# Designing a minibinder for a mannitol-specific enzyme IIA

The target is the mannitol-specific phosphotransferase enzyme IIA component from Erysipelothrix.

Target sequence: MDKKNPVLIKENIKLNCKPVDKHAAIDAVGSLLVDHGYVTPKYVEGMHNREDALTVYIGNMLAIPHGEYEVIDEIIQSGIAVMIYPDGIDWNGEVVKVVMGIAGVGDEHMKILSQTAILFSEIENVEELIAMTDVDEVYNMLTQEYDE

Starting binder sequence: SEEDKKVTLKYEIKIFDKDDKEIFSFSDSAKVKKSKKKNAIKMLRKIMPMLLEQTVKGDSKKLKKIMSEAMKNGIAEGEDKDGDKYRIELKIN

Predicted starting complex, target first:
């Protein structure tokens, strides 16, 4: 039976990626979302269009590629993919080391990404992330919840 | 120390259509060190417009401006690509 994947799966976390140019990085993170059934290939075209319209660089070595509104119907389910480039890639003159590809419907992605924004507002936490060598550690850092 | 004290950062977004019907609501909170709260709010200001682009039919540049107004004033009005008006109410404390 059709089973909905979690918003973030460990298979969508890639560590120690070799540098590529900006658009290749968007393709790579978009392909993770395509390959695991979160979006169609046309969504990735919308991710490129969105960066070209207004950069998805948010500071602190982070970029969050996501599709423009025109491709919202290409989202199959909410998904996040993360690719870490320890040596950095050029992003319109800025250095990016963490590329988070996003497809969102409803509010499922809002919690992870708003908590991620708070966590990575401190550059030391970004540096901690990029130094991790264990996908499980990255997954736990990005999905941690504070229990009562 | 007072600077190590954790405080609660709360944020809430509501979006209303042209008929004042609530069409989107999201709220959350996080514990942050008091000395780090300003940076956290700054990053939320950058990411929130991007996260809402797939909720409203908005041009990314216009939505960034509308969100900046909402973060400054707690409220802002916008117009989607079809010409339909919407209102964003935003609280970050």
């Amino acid at each position: 039976m059709d089973k909905k994947n979690p918003v973030l799966i460990k298979e969508n976390i890639k560590l120690n990626c070799k540098p590529v140019d900006k658009h290749a990085a968007i393709d790579a993170v978009g392909s993770l979302l395509v390959d695991h059934g979160y979006v169609t290939p046309k969504y990735v075209e919308g991710m490129h269009n969105r960066e070209d319209a207004l950069t998805v660089y948010i500071g602190n070595m982070l970029a969050i590629p996501h599709g423009e509104y025109e491709v919202i119907d290409e989202i199959i389910q909410s998904g996040i993919a993360v690719m870490i480039y320890p040596d950095g890639i050029d992003w319109n003159g800025e250095v990016v080391k963490v590329v988070m590809g996003i497809a969102g419907v409803g509010d499922e992605h809002m919690k992870i990404l708003s908590q991620t924004a708070i966590l990575f507002s401190e550059i030391e936490n970004v540096e901690e992330l990029i130094a991790m060598t264990d996908v499980d550690e990255v997954y736990n850092m990005l999905t941690q919840e504070y229990d009562e | 120390s007072e600077e190590d004290k954790k405080v609660t950062l709360k944020y809430e977004i509501k979006i209303f259509d042209k008929d004042d019907k609530e069409i989107f609501s999201f709220s959350d909170s996080a514990k942050v060190k008091k000395s780090k709260k300003k940076n956290a709010i700054k990053m939320l200001r950058k990411i929130m417009p991007m996260l809402l682009e797939q909720t409203v039919k908005g041009d990314s540049k216009k939505l960034k401006k509308i969100m900046s107004e909402a973060m400054k004033n707690g409220i802002a009005e916008g117009e989607d690509k079809d010409g339909d008006k919407y209102r964003i109410e935003l609280k970050i404390n």

Every structure and binding effect here comes from computation, not from experiment.

## 1. Glu53 to Arg

The starting design is the first baseline. Its Glu53, in the first helix, forms a salt bridge with target Arg50 and a hydrogen bond with target His66. Would Glu53 to Arg strengthen the binder's grip?

No, the predicted grip weakens, and Glu53 stays. Arginine finds a salt bridge with target Glu68, but gives up the His66 bond and brings its positive charge close to Arg50. Trading attraction for repulsion probably explains the loss. Hydrogen bonds to target Gln115 also disappear elsewhere.

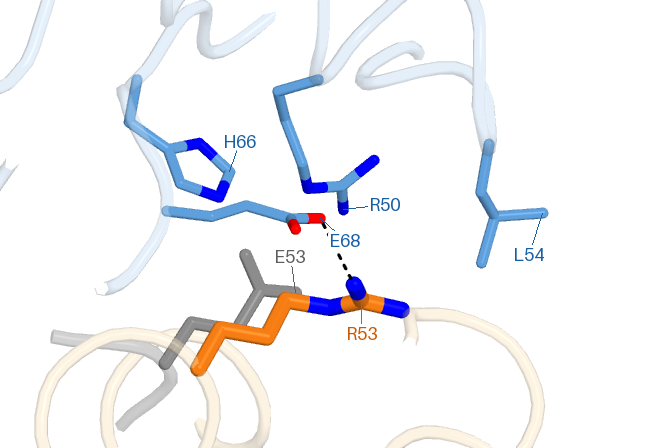
Glu53 to Arg beside target Arg50, His66 and Glu68, with the old side chain gray, the new one orange and target residues blue. Dashes in these pictures mark polar contacts in a single prediction; the text counts only contacts that most of the models share.

## 2. Lys46 to Leu

Binder Lys46, in the first helix, rests against target Ile58. How would binding shift with Lys46 to Leu?

It would probably not shift, so the baseline stands. Leucine is more hydrophobic but shorter, and only grazes Ile58, suggesting that this contact contributes little.

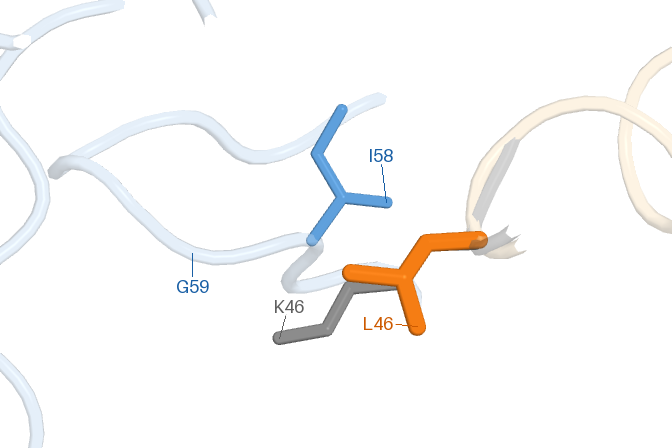
Lys46 to Leu near target Ile58 and Gly59.

## 3. Phe26 to Asn

Phe26, on the binder's second strand, lies against target Met110 and Lys111. How does a candidate with Phe26 to Asn stack up against the baseline?

It is roughly level in predicted binding and is set aside. Asparagine still touches Met110 and hydrogen-bonds to target Asp107. That polar contact may offset the loss of the ring.

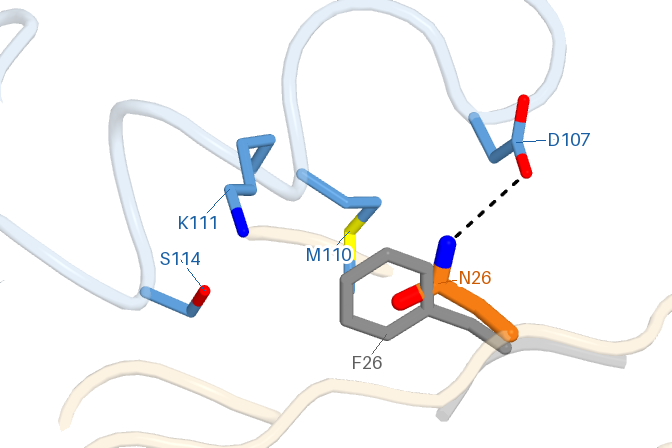
Phe26 to Asn with target Asp107, Met110 and Lys111.

## 4. Ser25 to Ala

Binder Ser25, on the second strand, only brushes target Asp107. Is Ser25 to Ala harmful or helpful?

Neither, the prediction suggests, and serine stays. Alanine makes no lasting target contact, and the missing hydroxyl probably had little to do at the interface.

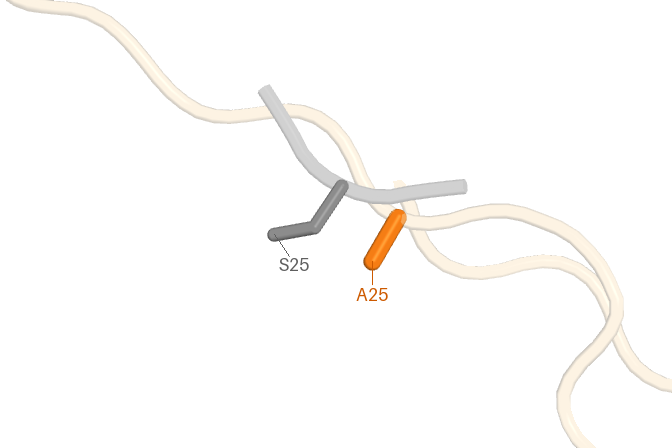
Ser25 to Ala, with no target residue near enough to be drawn.

## 5. Lys61 to Met

Lys61, in the binder's second helix, sits just within reach of target Ala53 and Leu54. Would Lys61 to Met tighten the grip?

No, predicted binding stays roughly where it was, and the swap is dropped. Methionine settles against Leu54, a reasonable hydrophobic match, but this patch may be too peripheral to matter.

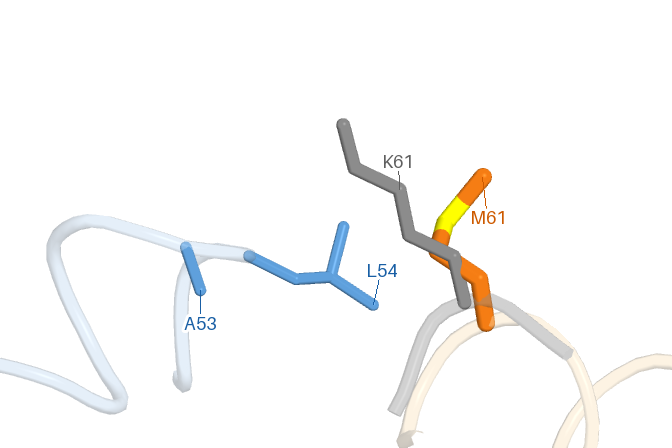
Lys61 to Met beside target Ala53 and Leu54.

## 6. Leu44 to Ile

Leu44, in the binder's first helix, meets target Ser114 and Ile118. How would binding respond to Leu44 to Ile?

It is expected to hold steady, so leucine remains. Isoleucine keeps only the Ile118 contact, while binder Phe26 and Asp28 engage Ser114 and binder Tyr11 loses some contacts. These rearrangements seem to cancel out.

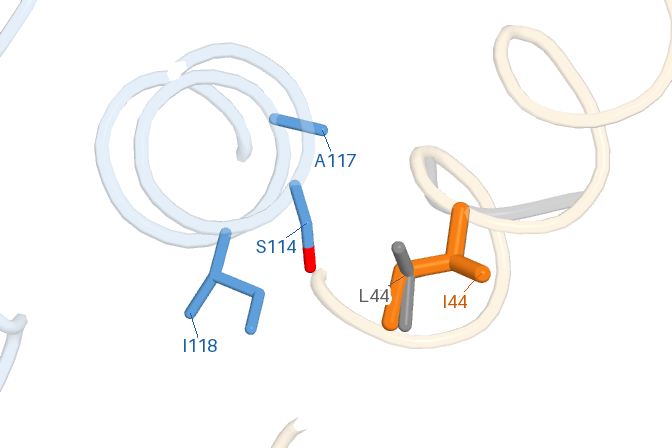
Leu44 to Ile facing target Ser114, Ala117 and Ile118.

## 7. Lys57 to Leu

Lys57, in a binder loop, leans on target Tyr69. How does a candidate with Lys57 to Leu compare with the baseline?

The two are about even in modelled binding, and the baseline is kept. Leucine has no steady partner on the target, which suggests the Tyr69 contact is dispensable.

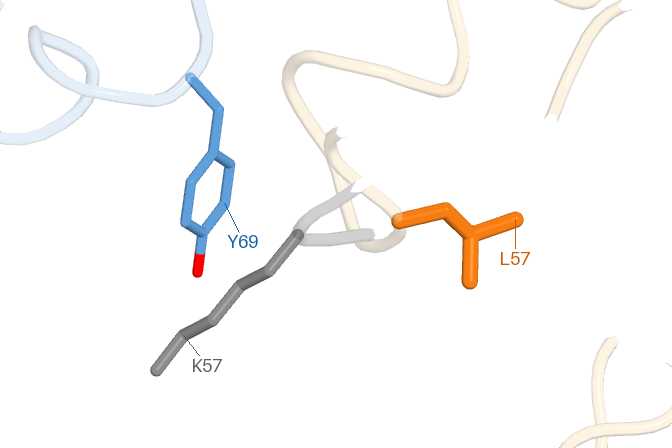
Lys57 to Leu near target Tyr69.

## 8. Ser29 to Ala

Binder Ser29, on the second strand, hydrogen-bonds through its backbone to target Gln115. Does Ser29 to Ala hurt or help?

Neither, by the prediction, and it is not adopted. Alanine makes the same bond, as one might expect of an interaction that does not use the side chain.

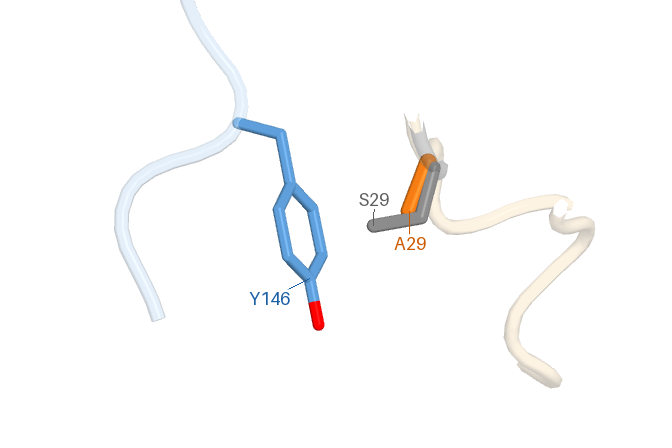
Ser29 to Ala with target Tyr146.

## 9. Asp28 to Asn

On the same strand, binder Asp28 forms a salt bridge with target Lys111 and a hydrogen bond with target Gln115. Would Asp28 to Asn strengthen the binder's hold?

No, computed binding hardly moves, so aspartate stays. Neutral asparagine touches Lys111 but loses both polar interactions. They may be worth little because water competes for such partners.

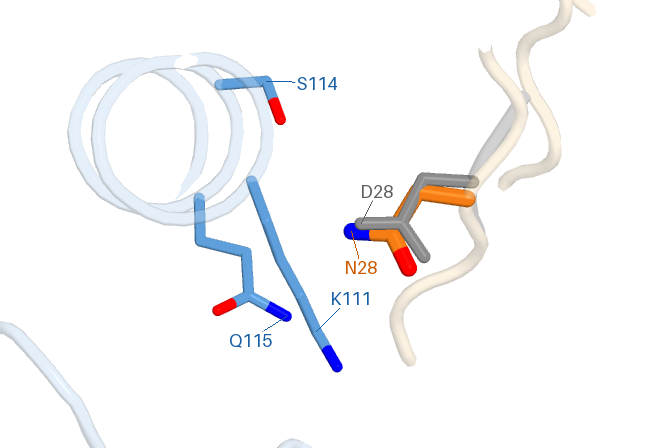
Asp28 to Asn with target Lys111, Ser114 and Gln115.

## 10. Lys61 to Phe

Binder Lys61 makes only glancing contact with target Ala53 and Leu54. How would binding shift with Lys61 to Phe?

It would probably stay the same, and lysine remains. The ring lies against both target residues, yet fares like methionine. Extra hydrophobic contact here appears to earn little.

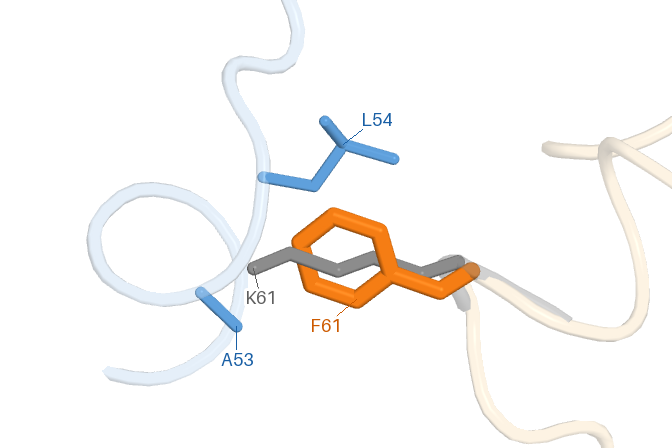
Lys61 to Phe beside target Ala53 and Leu54.

## 11. Ala30 to Lys

Ala30, on the binder's second strand, touches target Ile118. Where does a candidate with Ala30 to Lys stand against the baseline?

It is roughly level in predicted binding and goes no further. Lysine keeps the Ile118 contact and reaches target Gln115, but its charge finds no salt bridge, perhaps explaining the lack of gain.

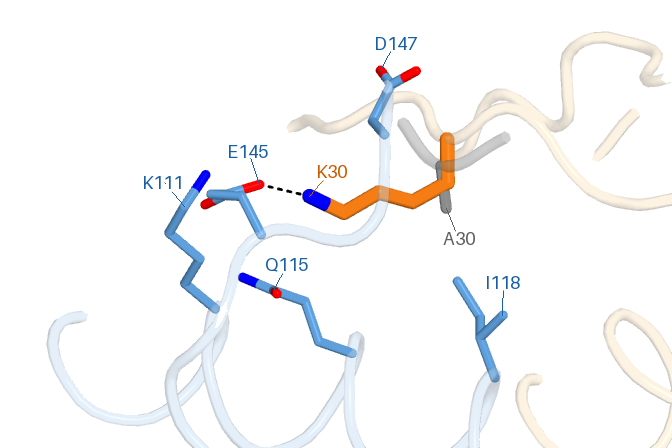
Ala30 to Lys with target Gln115, Ile118 and Asp147.

## 12. Gln54 to Phe

Gln54, in the binder's first helix, touches target Ile72 and hydrogen-bonds to target Tyr43 and the backbones of Gly67 and Gly104. Is Gln54 to Phe harmful or helpful?

Apparently neither, as modelled, so glutamine stays. Phenylalanine cannot make those bonds and instead nestles against target Gly67, Glu68, Tyr69, Ile72 and Ile75. The added packing plausibly repays the lost polar contacts.

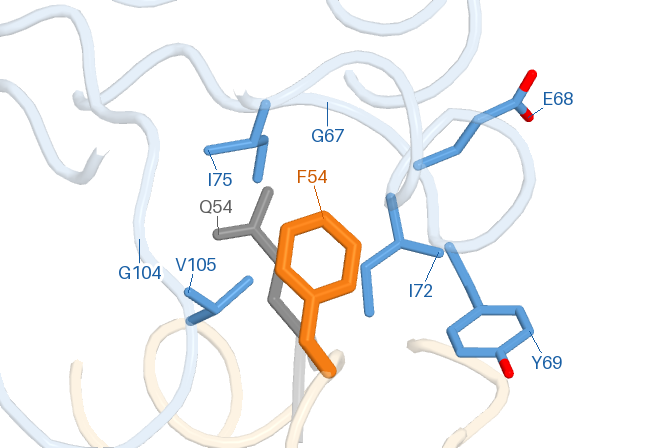
Gln54 to Phe among target Gly67, Glu68, Tyr69, Ile72 and Ile75.

## 13. Leu9 to Asp

Leu9, on the binder's first strand, rests on target Ile118. Would Leu9 to Asp improve the grip?

No, predicted binding is about the same, and the swap is left behind. Aspartate has no stable target contact and binder Tyr11 also leaves Ile118, but binder Phe26 and Asp28 pick up target Ser114, possibly compensating.

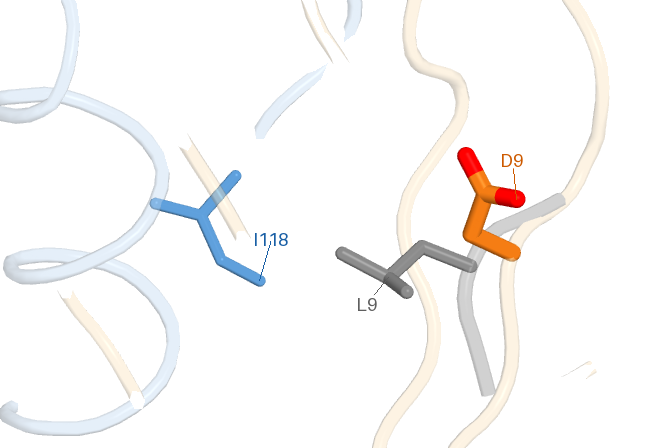
Leu9 to Asp near target Ile118.

## 14. Leu51 to Val

Leu51, in the binder's first helix, presses against target Met110 and Leu113. How would binding shift with Leu51 to Val?

It would probably strengthen, and this candidate becomes the baseline. Valine keeps only Met110, while binder Phe24, Phe26 and Ile47 gain contacts with target Val105, Asp107 and Ser114, respectively. The smaller side chain may let the surrounding surfaces fit together better. The gain comes despite lost hydrogen bonds to target Gln115.

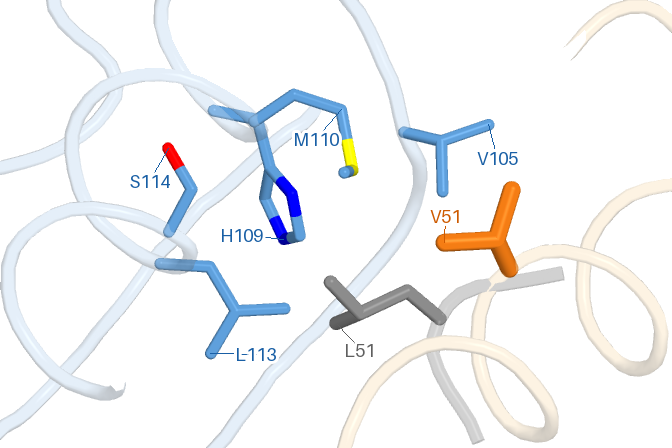
Leu51 to Val with target Val105, Met110, Leu113 and Ser114.

## 15. Met50 to Tyr

In the Val51 baseline, neighboring Met50 sits among target Ile64, His66, Ile102, Val105 and Leu113. How does a candidate adding Met50 to Tyr stack up?

It comes out ahead in predicted binding, so the baseline now carries both Tyr50 and Val51. Tyrosine packs against target His66, Ile102, His109 and Leu113 and hydrogen-bonds to His109. A ring with a polar tip probably suits this mix of aliphatic side chains and histidines. A salt bridge between binder Lys6 and target Asp147 also appears and may contribute.

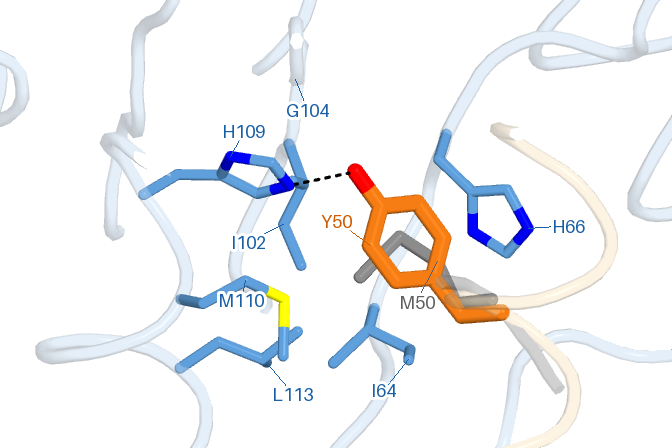
Met50 to Tyr among target Ile64, His66, Ile102, His109 and Leu113.

## 16. Met43 to Leu

Met43, in the binder's first helix, fits among target Ile58, Ala117, Phe120 and Ser121. Is Met43 to Leu harmful or helpful?

Harmful, according to the prediction, so methionine stays. Leucine trades Ile58 for target Gly59 and Asn60, and binder Asn39 loses its hydrogen bond to target Glu122. Branched leucine may fit this hollow less well than the longer, more flexible methionine.

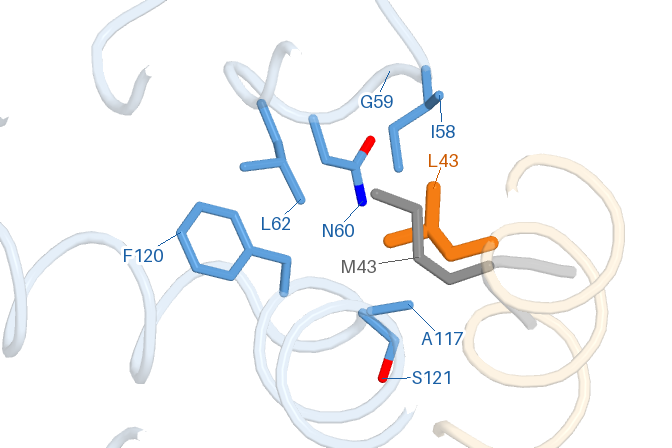
Met43 to Leu among target Ile58, Asn60, Ala117, Phe120 and Ser121.

## 17. Lys81 to Asn

Lys81, in a binder loop, forms a salt bridge with target Glu70. Would Lys81 to Asn strengthen the grip?

No, modelled binding stays roughly where it was, and lysine is retained. Asparagine makes no lasting target contact, and the bridge from binder Lys6 to target Asp147 goes too. Neither charge pair seems essential.

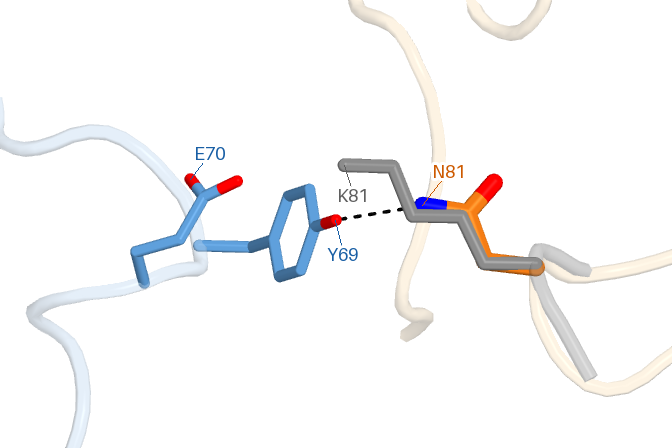
Lys81 to Asn near target Tyr69 and Glu70.

## 18. Tyr11 to Gln

Tyr11, on the binder's first strand, hydrogen-bonds to target Ser114 and lies against both it and Ile118. How would binding change with Tyr11 to Gln?

It would probably not change, so tyrosine stays. Glutamine preserves the hydrogen bond without the packing, while binder Phe26 gains contact with target Asp107 and Ser114 and may make up the difference.

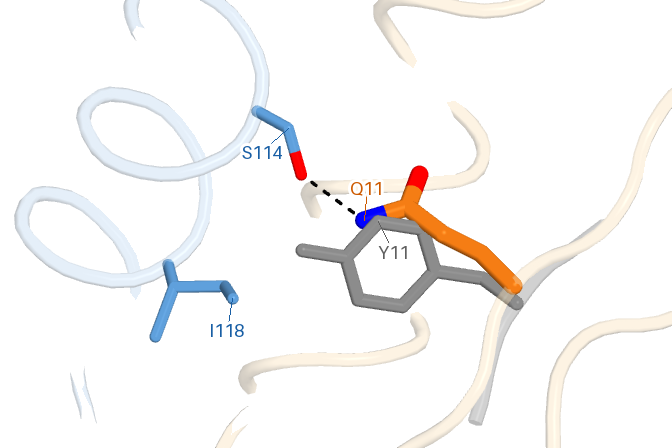
Tyr11 to Gln with target Ser114 and Ile118.

## What the predictions favor

The best design carries Leu51 to Val and Met50 to Tyr. It is predicted to bind better than the starting design, and its interface is modelled with confidence.

Final binder sequence: SEEDKKVTLKYEIKIFDKDDKEIFSFSDSAKVKKSKKKNAIKMLRKIMPYVLEQTVKGDSKKLKKIMSEAMKNGIAEGEDKDGDKYRIELKIN

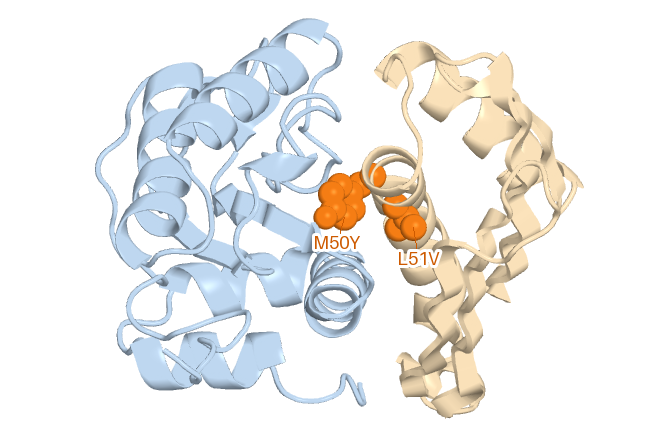
The final complex, with the target pale blue, the binder pale orange and side chains that differ from the start as orange spheres.

The binder's first helix appears to carry the interface. The predictions favor flexible methionine at position 43, between target Ile58 and Phe120, and tyrosine at 50, where it can pack and hydrogen-bond with target His109. At 51 they favor compact valine against target Met110, and at 53 a negative charge facing target Arg50. Binder Leu44 and Ile47 add hydrophobic contact along the target helix from Leu113 to Ile118, though position 47 was never varied.

The strands and loops look more forgiving of single swaps, and neither a ring at 54 nor a hydrophobic side chain at 61 brings a predicted gain. The choices to avoid are leucine at 43 and arginine at 53, where a positive charge confronts the target's own.